# Swaps in a nanobody against an SCP2 domain

The target is an SCP2 sterol-binding domain-containing protein from Chloroflexota; the sequence may be one domain of a longer protein.

Target sequence: MPTIKQLFEWMPQYANEAAIQGVTKTIQFNVTGDDEGQYYIQVADGKVDTGEGAIENPDATITTPADVWLQITSGQLNGAVAYMTGKFKATGDLTVLMAMQNWFNMPGG

The site combines helical residues, among them W69, I72, V81, M100 and Q101, with loops that include G75 to N78. The binder is a nanobody with three variable loops, CDR1 to CDR3.

Starting nanobody: QVQLQESGGGLVQAGGSLRLSCAASERLSSIYYVGWFRQAPGREREFLAQILVERGITYYAESVKDRTTISRDNAKNTVYLEMNNLNADDTGIYFCAAISRSQRGMFSPFKYWGQGTQVTVSS

In silico complex, binder last:
Amino acid sequence: MPTIKQLFEWMPQYANEAAIQGVTKTIQFNVTGDDEGQYYIQVADGKVDTGEGAIENPDATITTPADVWLQITSGQLNGAVAYMTGKFKATGDLTVLMAMQNWFNMPGG
Amino acid sequence: QVQLQESGGGLVQAGGSLRLSCAASERLSSIYYVGWFRQAPGREREFLAQILVERGITYYAESVKDRTTISRDNAKNTVYLEMNNLNADDTGIYFCAAISRSQRGMFSPFKYWGQGTQVTVSS
């Protein structure tokens, strides 16, 4: 299981180039627990960029414990279940949250 | 397309255990997740447990993780929920639900639901 910092560092290399064409969206992450801090995902101009810090006017904001987000991205926990059970919070354009899963190629699949 | 049938509900004494079955109409190999939920009268449906069927990876709601086990039997196309040390707050209708492999996604909702089985915990 990667750390939160490693996850955000690695995400651009897993970008699905076809799926992100024409996409202009940003997601703010507020992570608690391990590697606590602010992180962002920016999809624009056919590429994914990530980093630490706050971004202005994000399309969606996700507040999550580090372990919860790592469980979702690894497939240990279904993200809809996590949202429904209050394991993380999301505000803004939640359709962006659903679209995000298409922006990345998962290993093995 | 996936049909689910719960069984094993009924009356249980406080401090006792339950073992519920969720039989699937299709092979478990065509199913991505199976989850168990329950609903007490007047309350919203509550997540209990899920299993990533292909790998057998489990996840549990914090409130029940110390006394709950989800498992699968691929030969019988069945997923099980066991829960120990029952109390009155465990009374409700228990549902299994599934996400098929064709619906894979990080945030895919559970689309296929059983009819539910009543569990009543007596004092």
């Amino acid at each position: 299981m990667p750390t939160i910092k490693q996850l955000f560092e690695w995400m651009p290399q897993y970008a699905n180039e076809a799926a992100i064409q024409g996409v202009t969206k940003t997601i703010q992450f507020n992570v608690t627990g391990d590697d606590e801090g602010q992180y962002y995902i920016q999809v624009a101009d056919g590429k994914v960029d990530t980093g630490e810090g706050a971004i202005e006017n994000p399309d969606a904001t996700i507040t999550t414990p580090a372990d919860v987000w790592l469980q979702i991205t690894s497939g240990q926990l279904n993200g809809a279940v996590a949202y429904m059970t209050g394991k993380f919070k999301a505000t803004g354009d939640l359709t962006v949250l659903m679209a995000m899963q298409n922006w990345f190629n998962m290993p093995g699949g | 397309q996936v049909q689910l049938q719960e069984s094993g509900g009924g009356l249980v004494q406080a401090g006792g255990s339950l073992r519920l079955s969720c039989a699937a109409s299709e092979r478990l190999s065509s199913i991505y997740y199976v989850g168990w939920f329950r609903q007490a009268p007047g309350r919203e449906r509550e997540f209990l447990a899920q299993i990533l069927v292909e790998r057998g990876i489990t996840y549990y709601a914090e409130s029940v993780k110390d006394r709950t086990t989800i498992s699968r039997d691929n030969a019988k196309n069945t997923v099980y929920l066991e829960m120990n040390n029952l109390n009155a707050d465990d009374t409700g209708i228990y549902f299994c639900a599934a996400i098929s492999r064709s619906q894979r996604g990080m945030f895919s909702p559970f689309k296929y639901w059983g009819q539910g089985t009543q569990v009543t915990v007596s004092s």

All structures and binding effects here are computed rather than measured, so they may be mistaken. Numbering is sequential along each chain, not by an antibody scheme. Every swap is in the nanobody, and each design is compared with the working design, the best so far, which begins as the starting nanobody.

## Design 1: F107->Y

What does adding a hydroxyl to this CDR3 ring do?

Prediction: Binding is greatly reduced, and the swap is dropped. F107 nestles among target W69, G79, F88, L97, M98 and M100, while its backbone hydrogen-bonds to target Q101. With tyrosine, no reliable complex emerges. This largely hydrophobic pocket probably lacks the room or a polar partner for a hydroxyl.

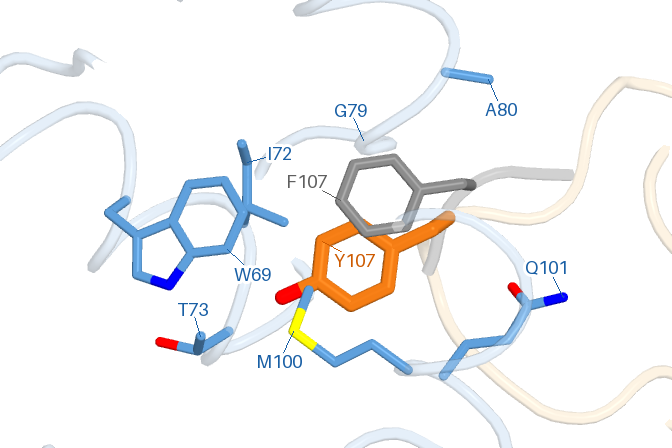
F107->Y near target W69, M100 and Q101, with the old side chain gray, the new one orange and target residues blue. Dashes in these pictures mark polar contacts in a single prediction; only those that persist from model to model count as bonds in the text.

## Design 2: Y33->P

How does proline fare in CDR1?

Prediction: It sharply reduces binding and is not kept. Y33 lies against target N78 and hydrogen-bonds to the backbone of target G75, whereas the proline variant cannot be placed with confidence. Proline lacks tyrosine's reach and may also distort the nanobody's backbone.

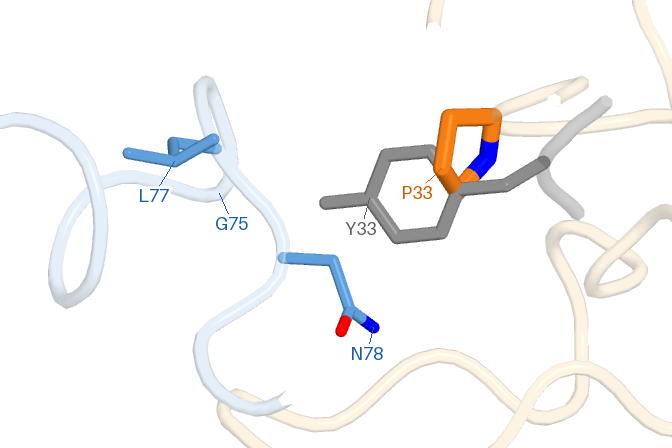
Y33->P beside target G75, L77 and N78.

## Design 3: Q50->G

What follows from removing this CDR2 side chain?

Prediction: Binding is much reduced, so glutamine stays. Q50 touches target L77 and hydrogen-bonds to the backbone of target Q76 and N78. Glycine leaves the binding geometry uncertain, plausibly because it offers nothing to that loop's exposed backbone.

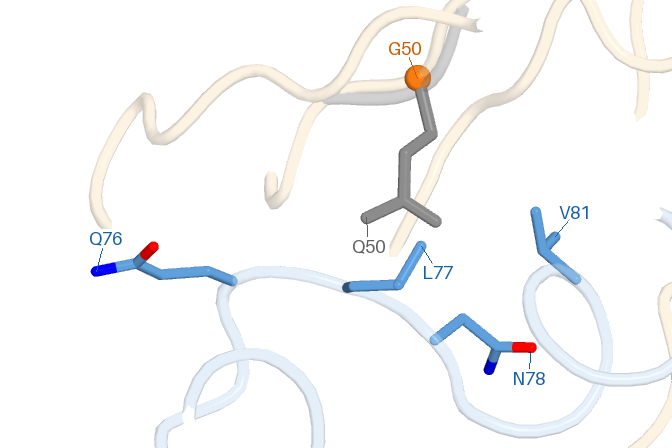
Q50->G, with the variant overlaid on the earlier design's pose, near target Q76, L77 and N78.

## Design 4: Y33->F

What happens when this CDR1 ring loses its hydroxyl?

Prediction: Binding is greatly improved, and this becomes the working design. Position 33 gives up its hydrogen bond to target G75, but the ring now spreads over target Q76 and L77 as well as N78. Nanobody Y32 takes up a bond to that G75 backbone, and nanobody Y59 reaches target T85. Without the hydroxyl, the ring seems free to settle more fully against the loop.

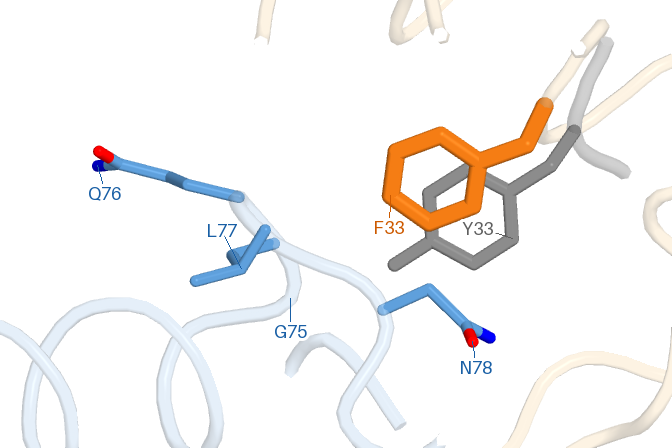
Y33->F alongside target G75, Q76, L77 and N78.

## Design 5: I99->L and F110->M

How do two hydrophobic replacements in CDR3 perform?

Prediction: Together they reduce binding by a wide margin, and neither is kept. Position 99 grazes target N78 with either side chain. F110 rests on target V81, which methionine only brushes. Nanobody Y59 also loses target T85, although nanobody F37 and F107 gain contacts. A rigid ring may cover V81 better than a flexible chain, but the swaps cannot be judged separately.

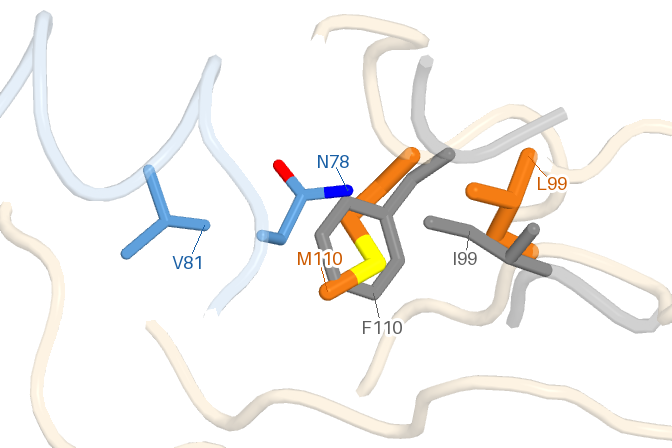
F110->M and I99->L with target N78 and V81.

## Design 6: F33->L and Q50->S

What comes of smaller side chains in CDR1 and CDR2?

Prediction: A large reduction in binding follows, and both swaps are discarded. Of the three target residues under F33, leucine keeps only N78. Q50, which touches the target lightly in the working design, becomes a serine with no lasting contact. Nanobody L52 gains target Q76, but the pair probably leaves the loop too thinly covered.

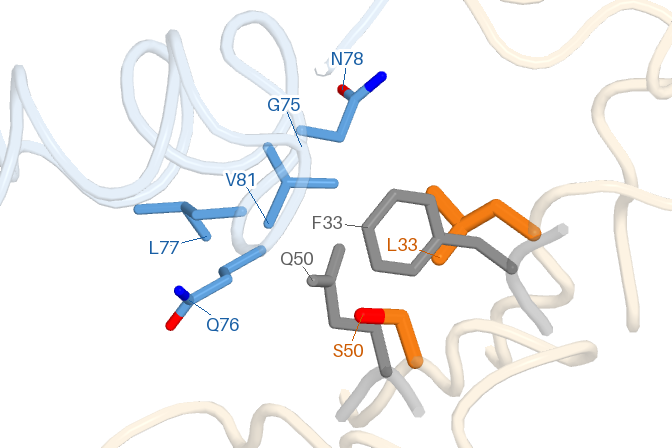
F33->L and Q50->S facing target Q76, L77 and N78.

## Design 7: L52->F

What does an aromatic ring do at this CDR2 position?

Prediction: Binding is strongly reduced, so leucine remains. L52 only skims target G75 and Q76, yet phenylalanine yields no dependable complex. Such slight contacts do not explain the loss; crowding of nearby residues is one possibility.

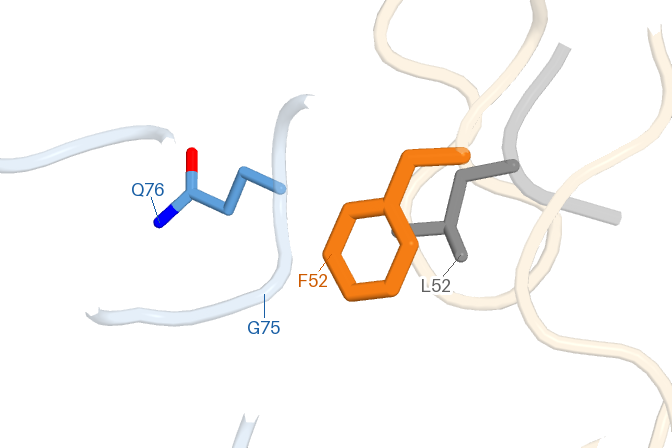
L52->F next to target G75 and Q76.

## Design 8: R55->Q and M106->N

How do amide side chains fare in CDR2 and CDR3?

Prediction: The pair leaves binding greatly reduced and is set aside. R55 grazes target Q76, while glutamine makes no stable contact. Nanobody M106 lies against target I72, T73 and Q101, and its backbone bonds to target G79 and Q101. Asparagine keeps those bonds and adds others to the backbone of target I72 and T73, but retains close packing only with I72. The new bonds may not repay the lost packing, though R55->Q could also contribute.

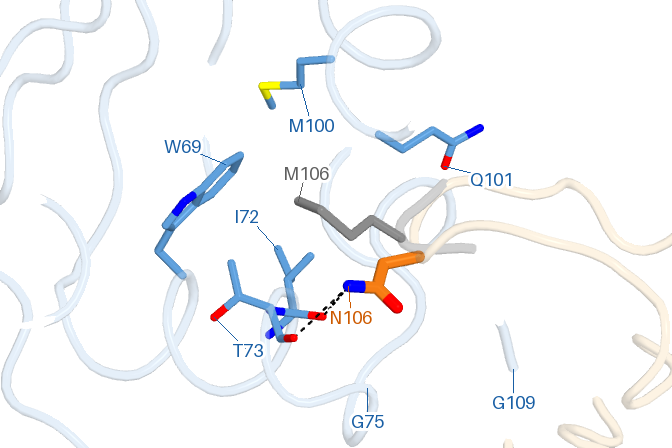
M106->N among target I72, T73 and Q101.

## Design 9: L52->I and F107->Y

What results from a leucine isomer in CDR2 together with tyrosine in CDR3?

Prediction: Binding is heavily reduced, and neither swap carries forward. L52's light touch on target G75 and Q76 and F107's seat in the pocket give way to an uncertain complex. F107->Y has this effect alone in design 1, so little can be learned about isoleucine.

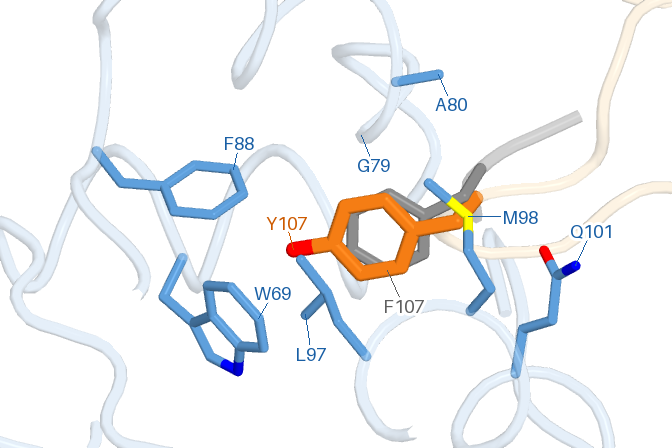
F107->Y near target W69, F88, L97 and M98.

## Design 10: F33->A and F110->Y

What if a CDR1 ring is removed while a CDR3 ring gains a hydroxyl?

Prediction: Binding is again much reduced, and the working design stands. F33 covers target Q76 to N78 and F110 covers target V81, but the variant has no trustworthy placement. Alanine is probably too short for the loop; the hydroxyl's own effect is unknown.

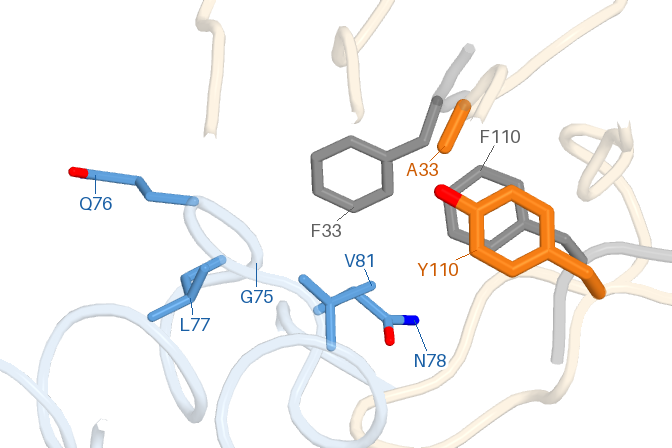
F33->A and F110->Y with target Q76, L77, N78 and V81.

## Design 11: I99->F and F107->M

How does gaining one CDR3 ring and losing another work out?

Prediction: The combination reduces binding steeply and is dropped. Position 99 still just brushes target N78. Methionine at 107 touches target G79, F88 and Q101 but loses W69, L97, M98 and M100. Neighbouring nanobody M106 also loses its contact with target I72 and its backbone bond to target Q101. Despite gains elsewhere, an underfilled pocket is the likeliest explanation, though I99->F is not tested alone.

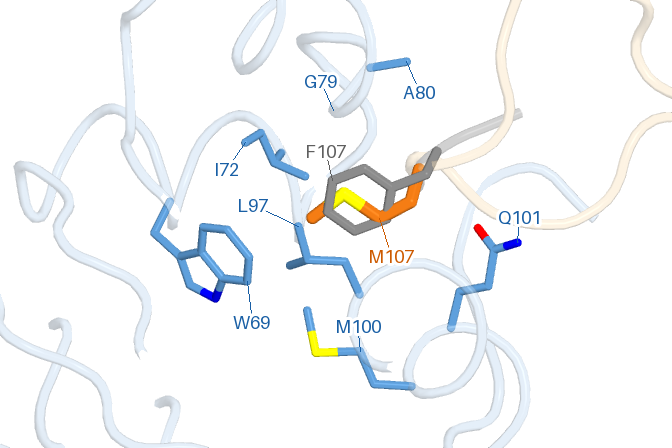
F107->M near target W69, G79, L97 and M100.

## Design 12: F33->Y and M106->W

What happens with tyrosine back in CDR1 and tryptophan in CDR3?

Prediction: Binding is reduced, so the pair is not adopted. Y33 hydrogen-bonds to the backbone of target G75 and N78 but no longer lies against Q76 and L77. Tryptophan keeps methionine's contacts, adds target M100, F104, M106 and G108, and bonds to the backbone of target T73 and G108. Given design 4, the restored hydroxyl may cost more than any gain from tryptophan.

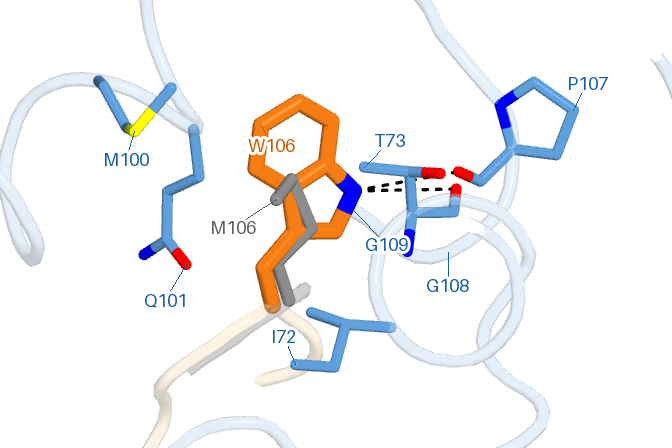
M106->W beside target I72, T73, M100 and G108.

## Design 13: E54->S and M106->W

How does that tryptophan fare with a serine in CDR2?

Prediction: Binding is improved, and both swaps enter the working design. Neither glutamate nor serine at 54 holds a contact with the target. Compared with methionine, W106 extends to target M100, F104 and M106 and hydrogen-bonds to the backbone of target T73. The indole probably suits this site by pairing a broad hydrophobic face with a hydrogen-bond donor, although removing the charge at 54 may also help.

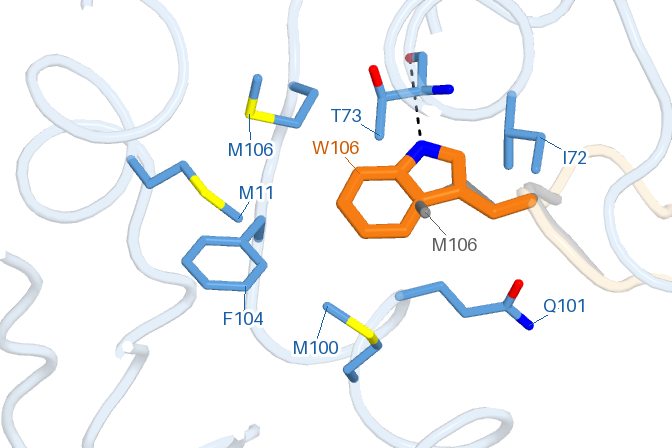
M106->W among target M11, T73, M100, F104 and M106.

## Design 14: Y32->R and G105->A

What do a positive charge in CDR1 and a methyl group in CDR3 bring?

Prediction: They improve binding, and both join the working design. Y32's bond to the backbone of target G75 disappears, and arginine finds no lasting partner. Where nanobody G105 grazes target Q101, alanine sits against target G109. Nanobody R104 now touches target Q101 and bonds to its backbone, while nanobody Q50 bonds to the backbone of target N78. Alanine may steady CDR3, but the gain belongs to the pair.

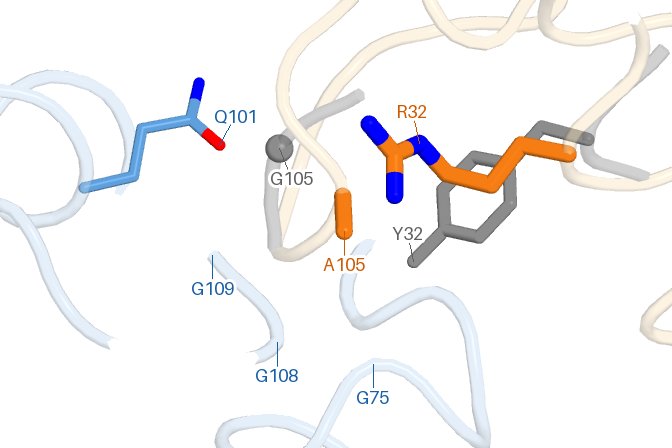
G105->A and Y32->R with target G75, Q101 and G109.

## Design 15: Y59->S and A105->S

How do serines perform at these CDR2 and CDR3 positions?

Prediction: Binding is greatly reduced, and both are rejected. Y59 spans target L77, V81, T85 and K87 and hydrogen-bonds to T85; serine merely brushes L77. At 105, a hydrogen bond to the backbone of target G109 replaces alanine's packing. Nanobody Q50 gains target V81 but loses its bond to target N78. Losing the broad tyrosine surface is probably the greater cost, though neither swap is isolated.

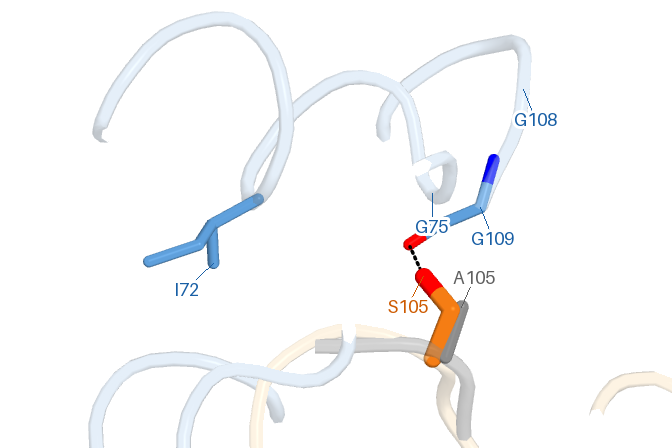
A105->S near target G108 and G109.

## Design 16: F33->S

What does a small polar residue do at this CDR1 position?

Prediction: Serine brings a large reduction in binding and is not kept. F33's contacts with target Q76, L77 and N78 all vanish, as does nanobody Q50's bond to N78. The ring appears both to cover the loop and to help position its neighbour.

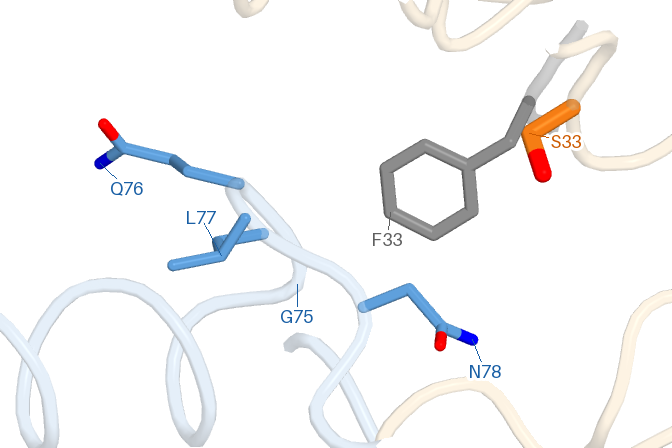
F33->S opposite target Q76, L77 and N78.

## Design 17: F107->Q

How does an amide fare in place of this CDR3 ring?

Prediction: Binding is severely reduced, so phenylalanine stays. F107 fills the pocket around target W69, I72, F88, L97, M98 and M100, while glutamine gives no credible complex. Together with the tyrosine and methionine variants, this suggests a need for both ring shape and nonpolar character.

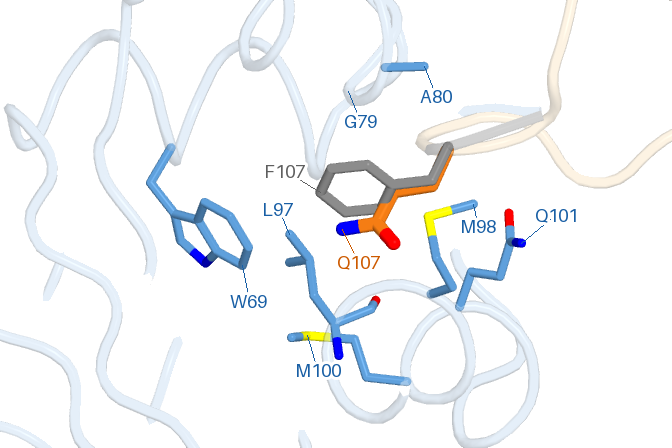
F107->Q near target W69, L97, M98 and M100.

## What this target wants from a binder

The best overall is design 14, carrying Y32->R, Y33->F, E54->S, G105->A and M106->W. Its interface is modelled with confidence, and its predicted binding is greatly improved over the start.

Final nanobody: QVQLQESGGGLVQAGGSLRLSCAASERLSSIRFVGWFRQAPGREREFLAQILVSRGITYYAESVKDRTTISRDNAKNTVYLEMNNLNADDTGIYFCAAISRSQRAWFSPFKYWGQGTQVTVSS

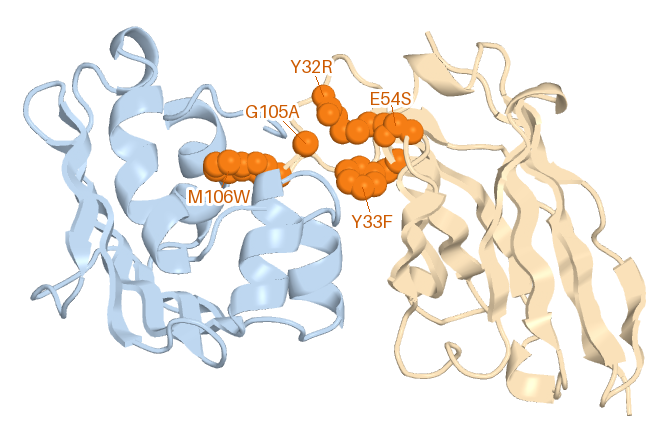
The whole final complex, with the target pale blue, the nanobody pale orange and side chains that differ from the start as orange spheres.

The predictions favor two adjacent aromatic anchors in CDR3. Nanobody F107 fills the hydrophobic pocket, and W106 spreads across target M11, I72, T73, M100 and F104 while hydrogen-bonding to target backbone. The nanobody's own backbone at 106 to 108 bonds to target G79, Q101 and N78. Beside them, nanobody A105 meets target G109, and nanobody R104 adds polar contacts around target Q101 and N102.

Along the target loop from Q76 to N78, the predictions favor phenylalanine at nanobody position 33, supported by Q50's amide. Nanobody Y59, F110 and framework F47 cover the patch around target V81 and T85, though the evidence for Y59 and F110 comes from paired swaps and F47 is untested. Nanobody R32 and S54 make no lasting target contact, and their separate value is unknown.

The predictions disfavor polar or flexible replacements at 107, a hydroxyl or a smaller side chain at 33, glycine at 50 and phenylalanine at 52. At this site, trading close packing for an extra hydrogen bond repeatedly accompanies reduced predicted binding.